# Mutating a minibinder against glycine cleavage system H protein

The target is glycine cleavage system H protein from leotiomyceta.

Target sequence: MSFAAARIASPLRSAFVAAPKVRVCSSSLRTASKPAWNAFSNTRRGFSQSTFWQAKKYTEQHEWVELSADNKTATIGITEYAANALGDVVYIELPSVDASVTAGETIGAVESVKSASDILSPVSGTVVETNTVLEDKPKTVNDSPEADGWFVKVEVTNPSELDGLMDEASYKASLEEDE

Starting binder sequence: QVFREDVRREVRESPSHALFKRNFDEAFYREAERKGITGPEELAAAKARADELRAMLFKRRVDRAMARKERALQ

Co-folded model of the target and the binder:
Amino acid sequence: MSFAAARIASPLRSAFVAAPKVRVCSSSLRTASKPAWNAFSNTRRGFSQSTFWQAKKYTEQHEWVELSADNKTATIGITEYAANALGDVVYIELPSVDASVTAGETIGAVESVKSASDILSPVSGTVVETNTVLEDKPKTVNDSPEADGWFVKVEVTNPSELDGLMDEASYKASLEEDE
Amino acid sequence: QVFREDVRREVRESPSHALFKRNFDEAFYREAERKGITGPEELAAAKARADELRAMLFKRRVDRAMARKERALQ
Repeated sequence: MSFAAARIASPLRSAFVAAPKVRVCSSSLRTASKPAWNAFSNTRRGFSQSTFWQAKKYTEQHEWVELSADNKTATIGITEYAANALGDVVYIELPSVDASVTAGETIGAVESVKSASDILSPVSGTVVETNTVLEDKPKTVNDSPEADGWFVKVEVTNPSELDGLMDEASYKASLEEDE
Repeated sequence: QVFREDVRREVRESPSHALFKRNFDEAFYREAERKGITGPEELAAAKARADELRAMLFKRRVDRAMARKERALQ
């Protein structure tokens, strides 16, 4: 019974894991053949895209944004690439809760012993939460930049602003070009 | 009117500035150890350069605080 909720709500088959390779029948290699999926993705498709977070979007300035499933709240941080480039983060300045922000506007800063970077908001809206852990433990940004090291949550006013941002594959490709 | 000297004093006296200075020093010595900087003169020279960066970061913090206060008056 431990999986009843999991069958409905969760995760045995997360879409991120489904390395979707359409297969010609090398059927006897269950681990190698993997997963068939197609339009139904009823494993993935149908089921349950609604149970997964929206995929992160990325800016050219190395911010990530993750929009909630209802399109109302965006969580914002910096990428692992940016955190590694900064080195040990020693101070983070974040906006106040209830501040209005505009897409492309500087909303804060991340500072290290090597350099500093401004944080630009990828979206417009109102700040509804800031990550207070970073006030005491700014290294959390280095330890977990794309999870626990989030910076702010913004109630978005225009979710379509995310439509022009990069997905993960495009962002990683952009990093190779900038090398 | 927002006066820069008042803002500078507020930032310098804040608890967050004290934490910043401590974290900066800790990170500096960790980085120096990672790089193998062990001679006293070499370490002092590296610390002086790091302290110049820290002073620049302080100025940037005051600039951002000035901008926030000026925007709040709008």

All structures and binding outcomes here are computed predictions, with nothing measured in an experiment.

## Facing the target's Val113 loop and Tyr91 strand

With the starting binder as the reference, what does glutamate in place of its Leu53 do?

The mutant is far less likely to bind, by the model. Leu53, on helix 3, rests against the target's Val113 and Lys114, whereas the mutant cannot be placed reliably. Burying a charge beside valine is probably costly.

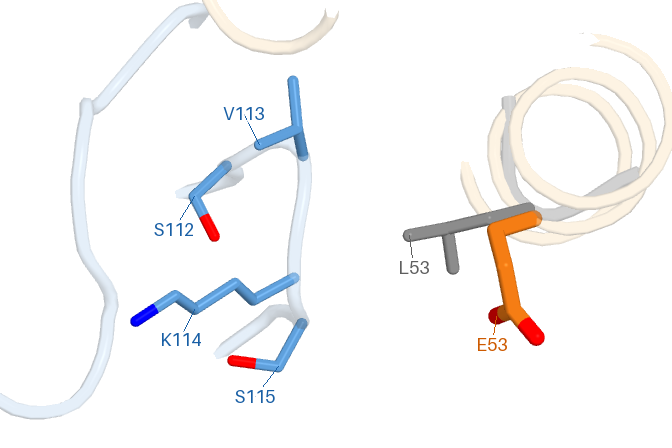
Glutamate (orange) in place of Leu53 (gray), overlaid on the reference pose, with target residues Ser112 to Ser115 (blue). The close-ups each come from a single predicted structure, whose polar contacts are dashed; the discussion ignores those that don't recur across predictions.

What about arginine in place of Ser16, on the binder's helix 2?

The modelled interface improves greatly, and this mutant becomes the reference. Serine has no steady partner. Arginine lies against the target's Tyr91 and Glu135 and hydrogen-bonds to Tyr91 and the Ile92 backbone, apparently profiting from its length and polar tip.

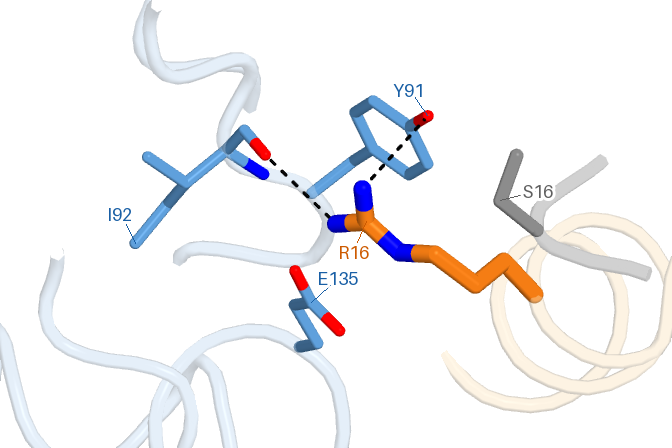
Arginine in place of Ser16, with target Tyr91, Ile92 and Glu135.

Can valine serve in place of the binder's Arg16?

By the model, binding becomes much less likely. Valine still meets the target's Tyr91, but this short, nonpolar side chain loses the hydrogen bonds and the Glu135 contact.

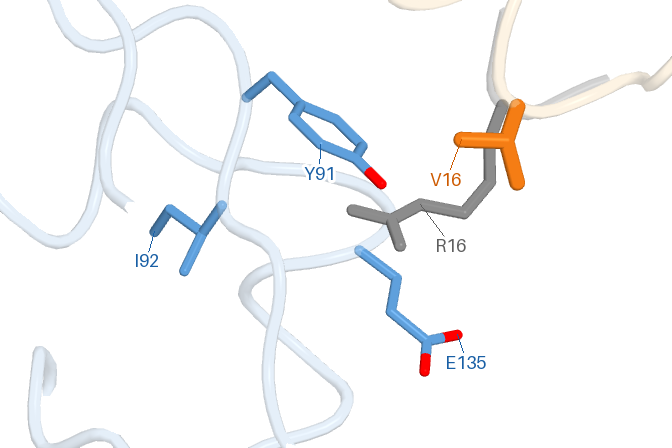
Valine in place of Arg16, with target Tyr91, Ile92 and Glu135.

How does asparagine fare in place of the same Arg16?

The modelled interface deteriorates sharply, so arginine stays. Asparagine only grazes the target's Tyr91, suggesting that polarity is of little use here without reach.

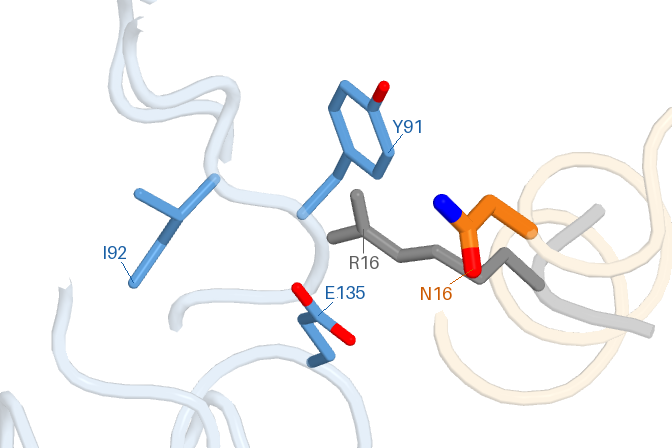
Asparagine in place of Arg16, with target Tyr91, Ile92 and Glu135.

## Around the target's Pro138 and Val113

What follows from phenylalanine in place of Leu19 and serine in place of Ala27, both on the binder's helix 2?

This mutant is less likely to bind, by the model. Phenylalanine keeps leucine's contact with target Asp136 and adds Pro138, while binder Asn23 gains a hydrogen bond to the target's Val90 backbone. However, alanine sits against target Asp88, and serine merely brushes Asp88, Val90 and Val113. Either mutation could be responsible.

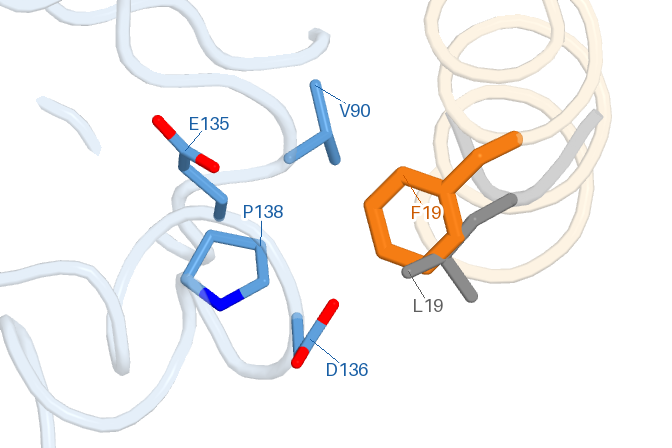
Phenylalanine in place of Leu19, with target Val90, Glu135, Asp136 and Pro138.

What if the binder has tyrosine in place of Asn23 and histidine in place of Leu53?

The modelled interface improves, and both mutations enter the reference. On helix 2, tyrosine retains the contact with target Val90, adds Pro138 and hydrogen-bonds to the Asp136 backbone. Histidine preserves packing with target Val113 and Lys114, adds Ser115, and hydrogen-bonds to the backbone of Ser112, Val113 and Ser115. Binder Phe28 also reaches target Val113. Both new rings combine packing surface with polar groups, but their contributions cannot be separated.

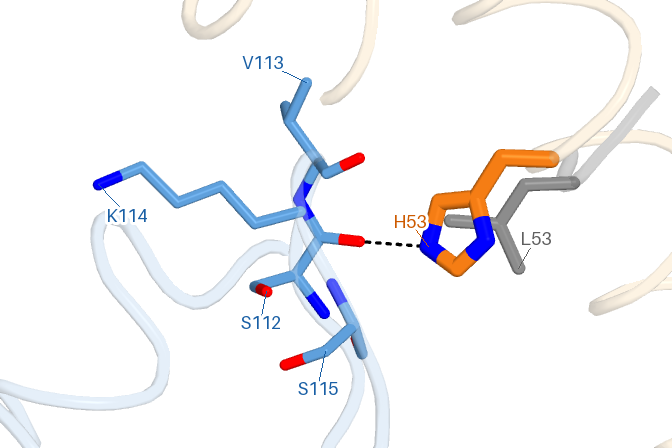
Histidine in place of Leu53, with target residues Ser112 to Ser115.

## Helix 3 and the target's acidic strands

How does the binder respond to asparagine in place of Leu57 and isoleucine in place of Arg60?

It is far less likely to bind, by the model. Leucine's packing against target Glu111 gives way to glancing contact with Glu111 and Ala116, and isoleucine cannot keep arginine's salt bridge to Asp118. Binder Arg64 takes over that bridge, but His53 loses part of its hold on the target loop. The damage may have several sources.

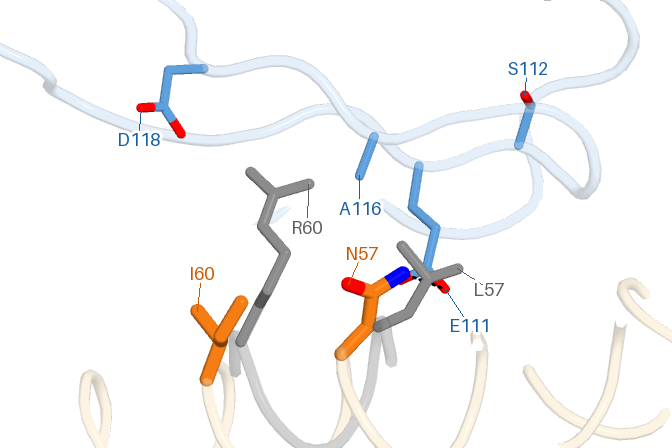
Asparagine in place of Leu57 and isoleucine in place of Arg60, with target Glu111, Ser112, Ala116 and Asp118.

What comes of arginine in place of the binder's Asp51, together with lysine in place of Arg68?

The modelled interface is about as good as before, and the reference stands. Position 51 has no lasting target contact either way. Position 68 trades a salt bridge with target Glu93 for a hydrogen bond to Ser96, while binder Ala27 gains contact with target Val113. These shifts may balance out.

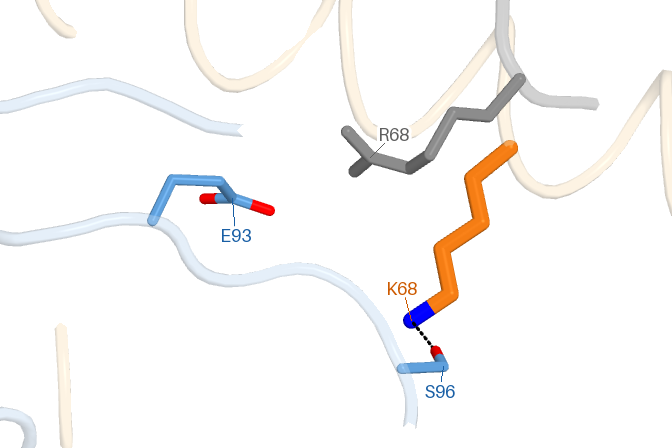
Lysine in place of Arg68, with target Glu93 and Ser96.

What is the effect of tyrosine in place of the binder's Met56?

Binding is about equally likely, by the model, and methionine stays. Neither side chain steadily engages the target, which probably explains the indifference.

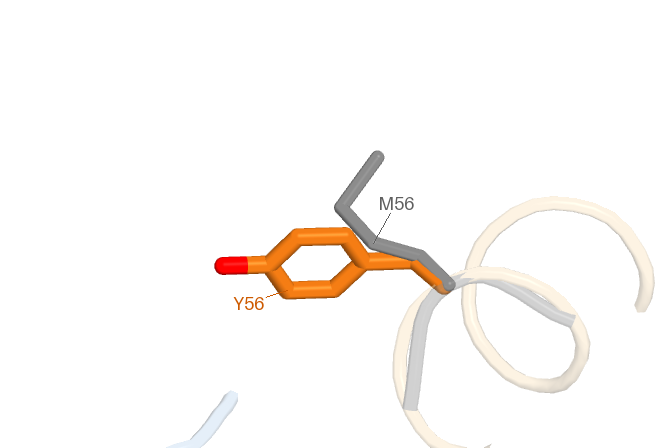
Tyrosine in place of Met56, with no target residue near enough to draw.

And valine in place of the binder's Arg64?

The modelled interface holds level, so the reference is unchanged. Valine still touches target Glu93 but gives up salt bridges to Glu93 and Glu111, while binder Arg68 gains a hydrogen bond to the target's Leu94 backbone. The lost bridges appear dispensable, or are compensated.

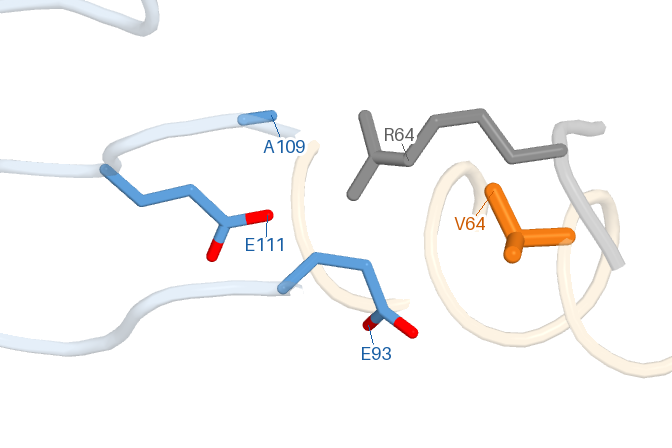
Valine in place of Arg64, with target Glu93, Ala109 and Glu111.

What happens with isoleucine in place of the binder's Arg61?

The mutant is more likely to bind, by the model, and becomes the reference. Isoleucine keeps the packing against target Tyr91 and gives up a salt bridge to Glu111, which binder Arg60 now touches and pairs with. Target Val113 gains binder Ala27 as a neighbour and loses Phe28. Thinning a cluster of arginines may let Arg60 settle better.

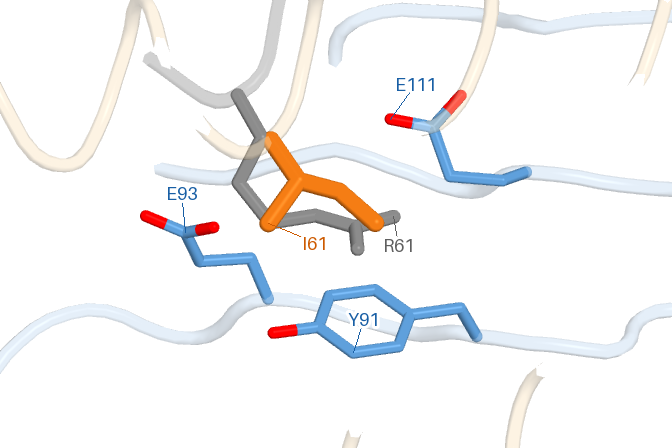
Isoleucine in place of Arg61, with target Tyr91, Glu93 and Glu111.

## Around the target's Asp88 and Glu111

How does the binder fare with asparagine in place of Ala27 and leucine in place of Ile61?

Binding becomes far less likely, by the model. In the reference, alanine fits against target Asp88 and Val113, and isoleucine against Tyr91. The mutant has no dependable placement, so its contacts offer no explanation. Crowding at position 27 is plausible, but leucine's different shape could also matter.

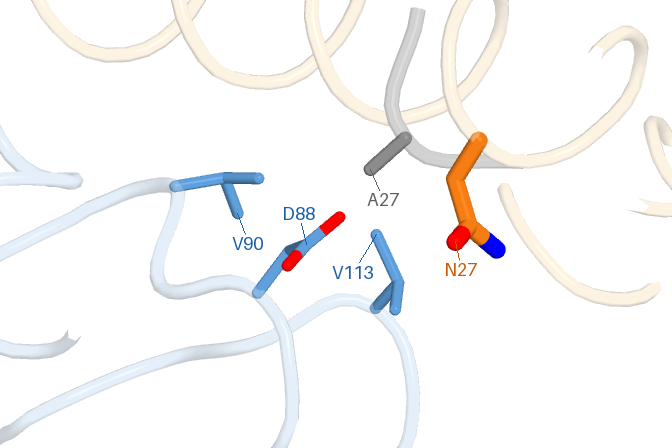
Asparagine in place of Ala27, with target Asp88, Val90 and Val113.

What does aspartate do in place of the binder's Leu57?

The modelled interface deteriorates severely. Leucine lies against target Glu111, and with aspartate no convincing bound arrangement emerges. Repulsion between the carboxylates, along with lost packing, is a likely cause.

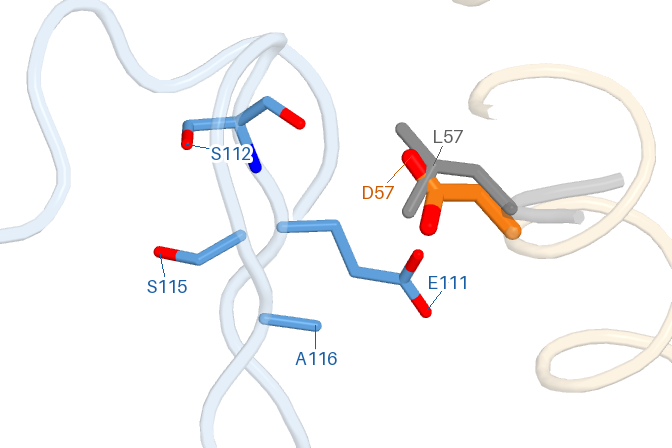
Aspartate in place of Leu57, with target Glu111, Ser112, Ser115 and Ala116.

Can methionine work in place of the binder's His53?

By the model, the mutant is about as likely to bind, and histidine is retained. Methionine touches only target Ser115, losing the backbone hydrogen bonds and the packing with Val113 and Lys114. Binder Ala27 and Arg60 also lose some packing. The contacts do not explain why this costs so little.

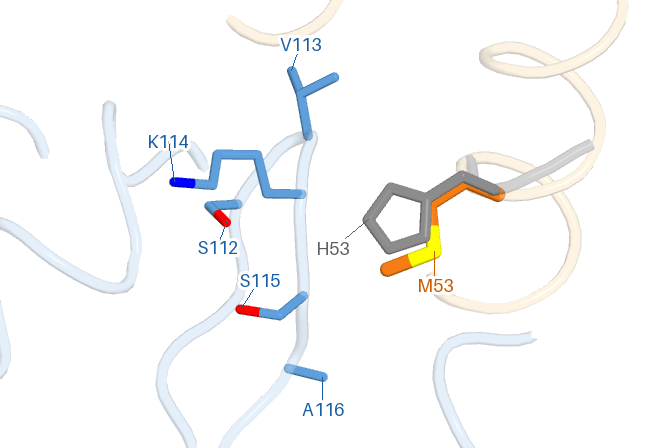
Methionine in place of His53, with target residues Ser112 to Ala116.

What if the binder carries glutamate in place of Ala27 and tyrosine in place of Arg60?

The modelled interface deteriorates greatly, and the binder sits differently. Glutamate loses alanine's contacts with target Asp88 and Val113. Tyrosine lies against target Ala109 and Ala116 and hydrogen-bonds to Asp118, but arginine's salt bridges to Glu111 and Asp118 are gone. Both mutations make the binder less positive, which probably suits this acidic surface poorly.

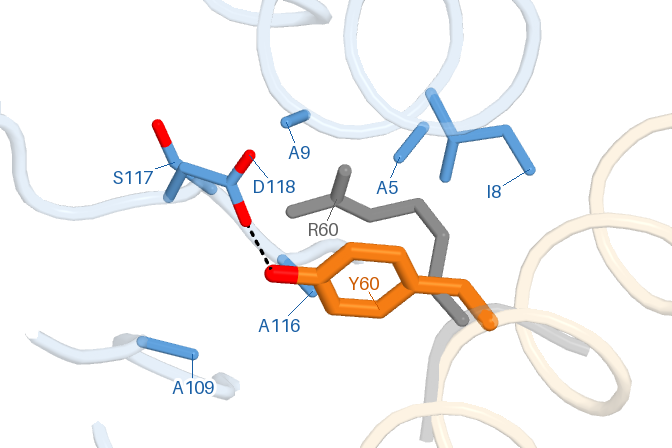
Tyrosine in place of Arg60, with the reference overlaid on the new pose and target residues including Ala109, Ala116 and Asp118.

What results from valine in place of the binder's Arg30 and lysine in place of Leu57?

This mutant is much less likely to bind, by the model. Valine removes helix 2's Arg30 salt bridge to target Asp88. Lysine keeps the contact with target Glu111, adds a salt bridge to it, touches Val113 and hydrogen-bonds to the Ser112 and Ser115 backbone. Binder Phe24 gains target Val90, but binder His53 loses its Ser112, Val113 and Lys114 contacts. The lost bridge or competition for the loop may outweigh the gains.

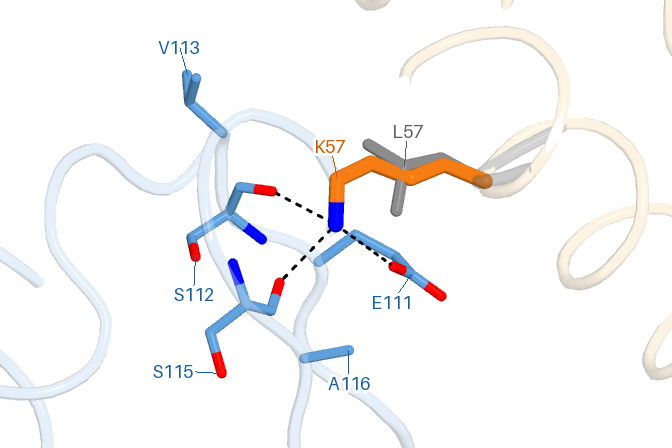
Lysine in place of Leu57, with the reference overlaid on the new pose and target residues including Glu111, Ser112, Val113 and Ser115.

How does glutamine do in place of the binder's Ile61?

The modelled interface neither improves nor deteriorates appreciably, and isoleucine stays. Glutamine maintains contact with target Tyr91 and hydrogen-bonds to Glu111. That bond may offset binder Arg60 releasing target Glu111 and binder His53 losing its hydrogen bond to target Ser115.

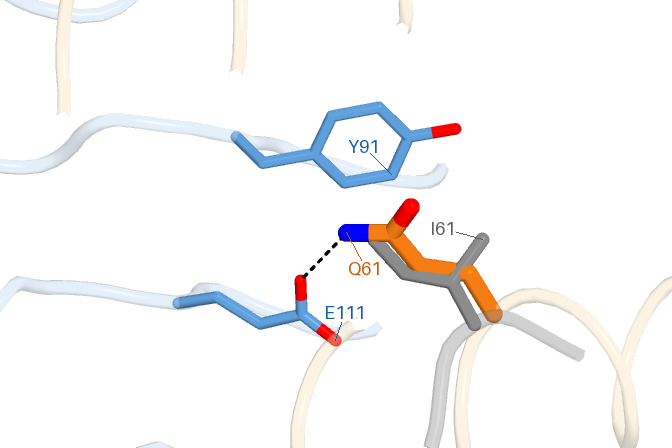
Glutamine in place of Ile61, with target Tyr91 and Glu111.

## The whole interface

The best design has arginine in place of Ser16, tyrosine in place of Asn23, histidine in place of Leu53 and isoleucine in place of Arg61. By the model, it is far more likely to bind than the start.

Its sequence: QVFREDVRREVRESPRHALFKRYFDEAFYREAERKGITGPEELAAAKARADEHRAMLFKRIVDRAMARKERALQ

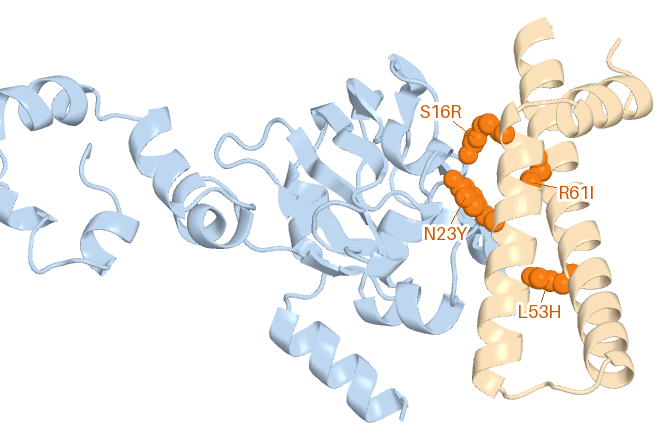
The final complex, with the target pale blue, the binder pale orange and side chains that differ from the start as orange spheres.

On the binder's helix 2, the predictions most clearly favor arginine at 16, reaching the target's Tyr91, Ile92 and Glu135, over shorter side chains. They also favor Tyr23 against target Val90 and Pro138, although it is tested only alongside His53. Keeping the small Ala27 and positive Arg30 near target Asp88 looks prudent, on evidence from paired mutations alone.

On helix 3, the predictions favor histidine or methionine at 53 against the target's Val113 loop, leucine at 57 against Glu111, and uncharged isoleucine or glutamine at 61 against Tyr91. Paired mutations suggest keeping arginine at 60 for target Glu111 and Asp118, while binder positions 51, 56, 64 and 68 tolerate the substitutions tried. The clearest things to avoid are a short side chain at 16 and a negative charge at 53 or 57.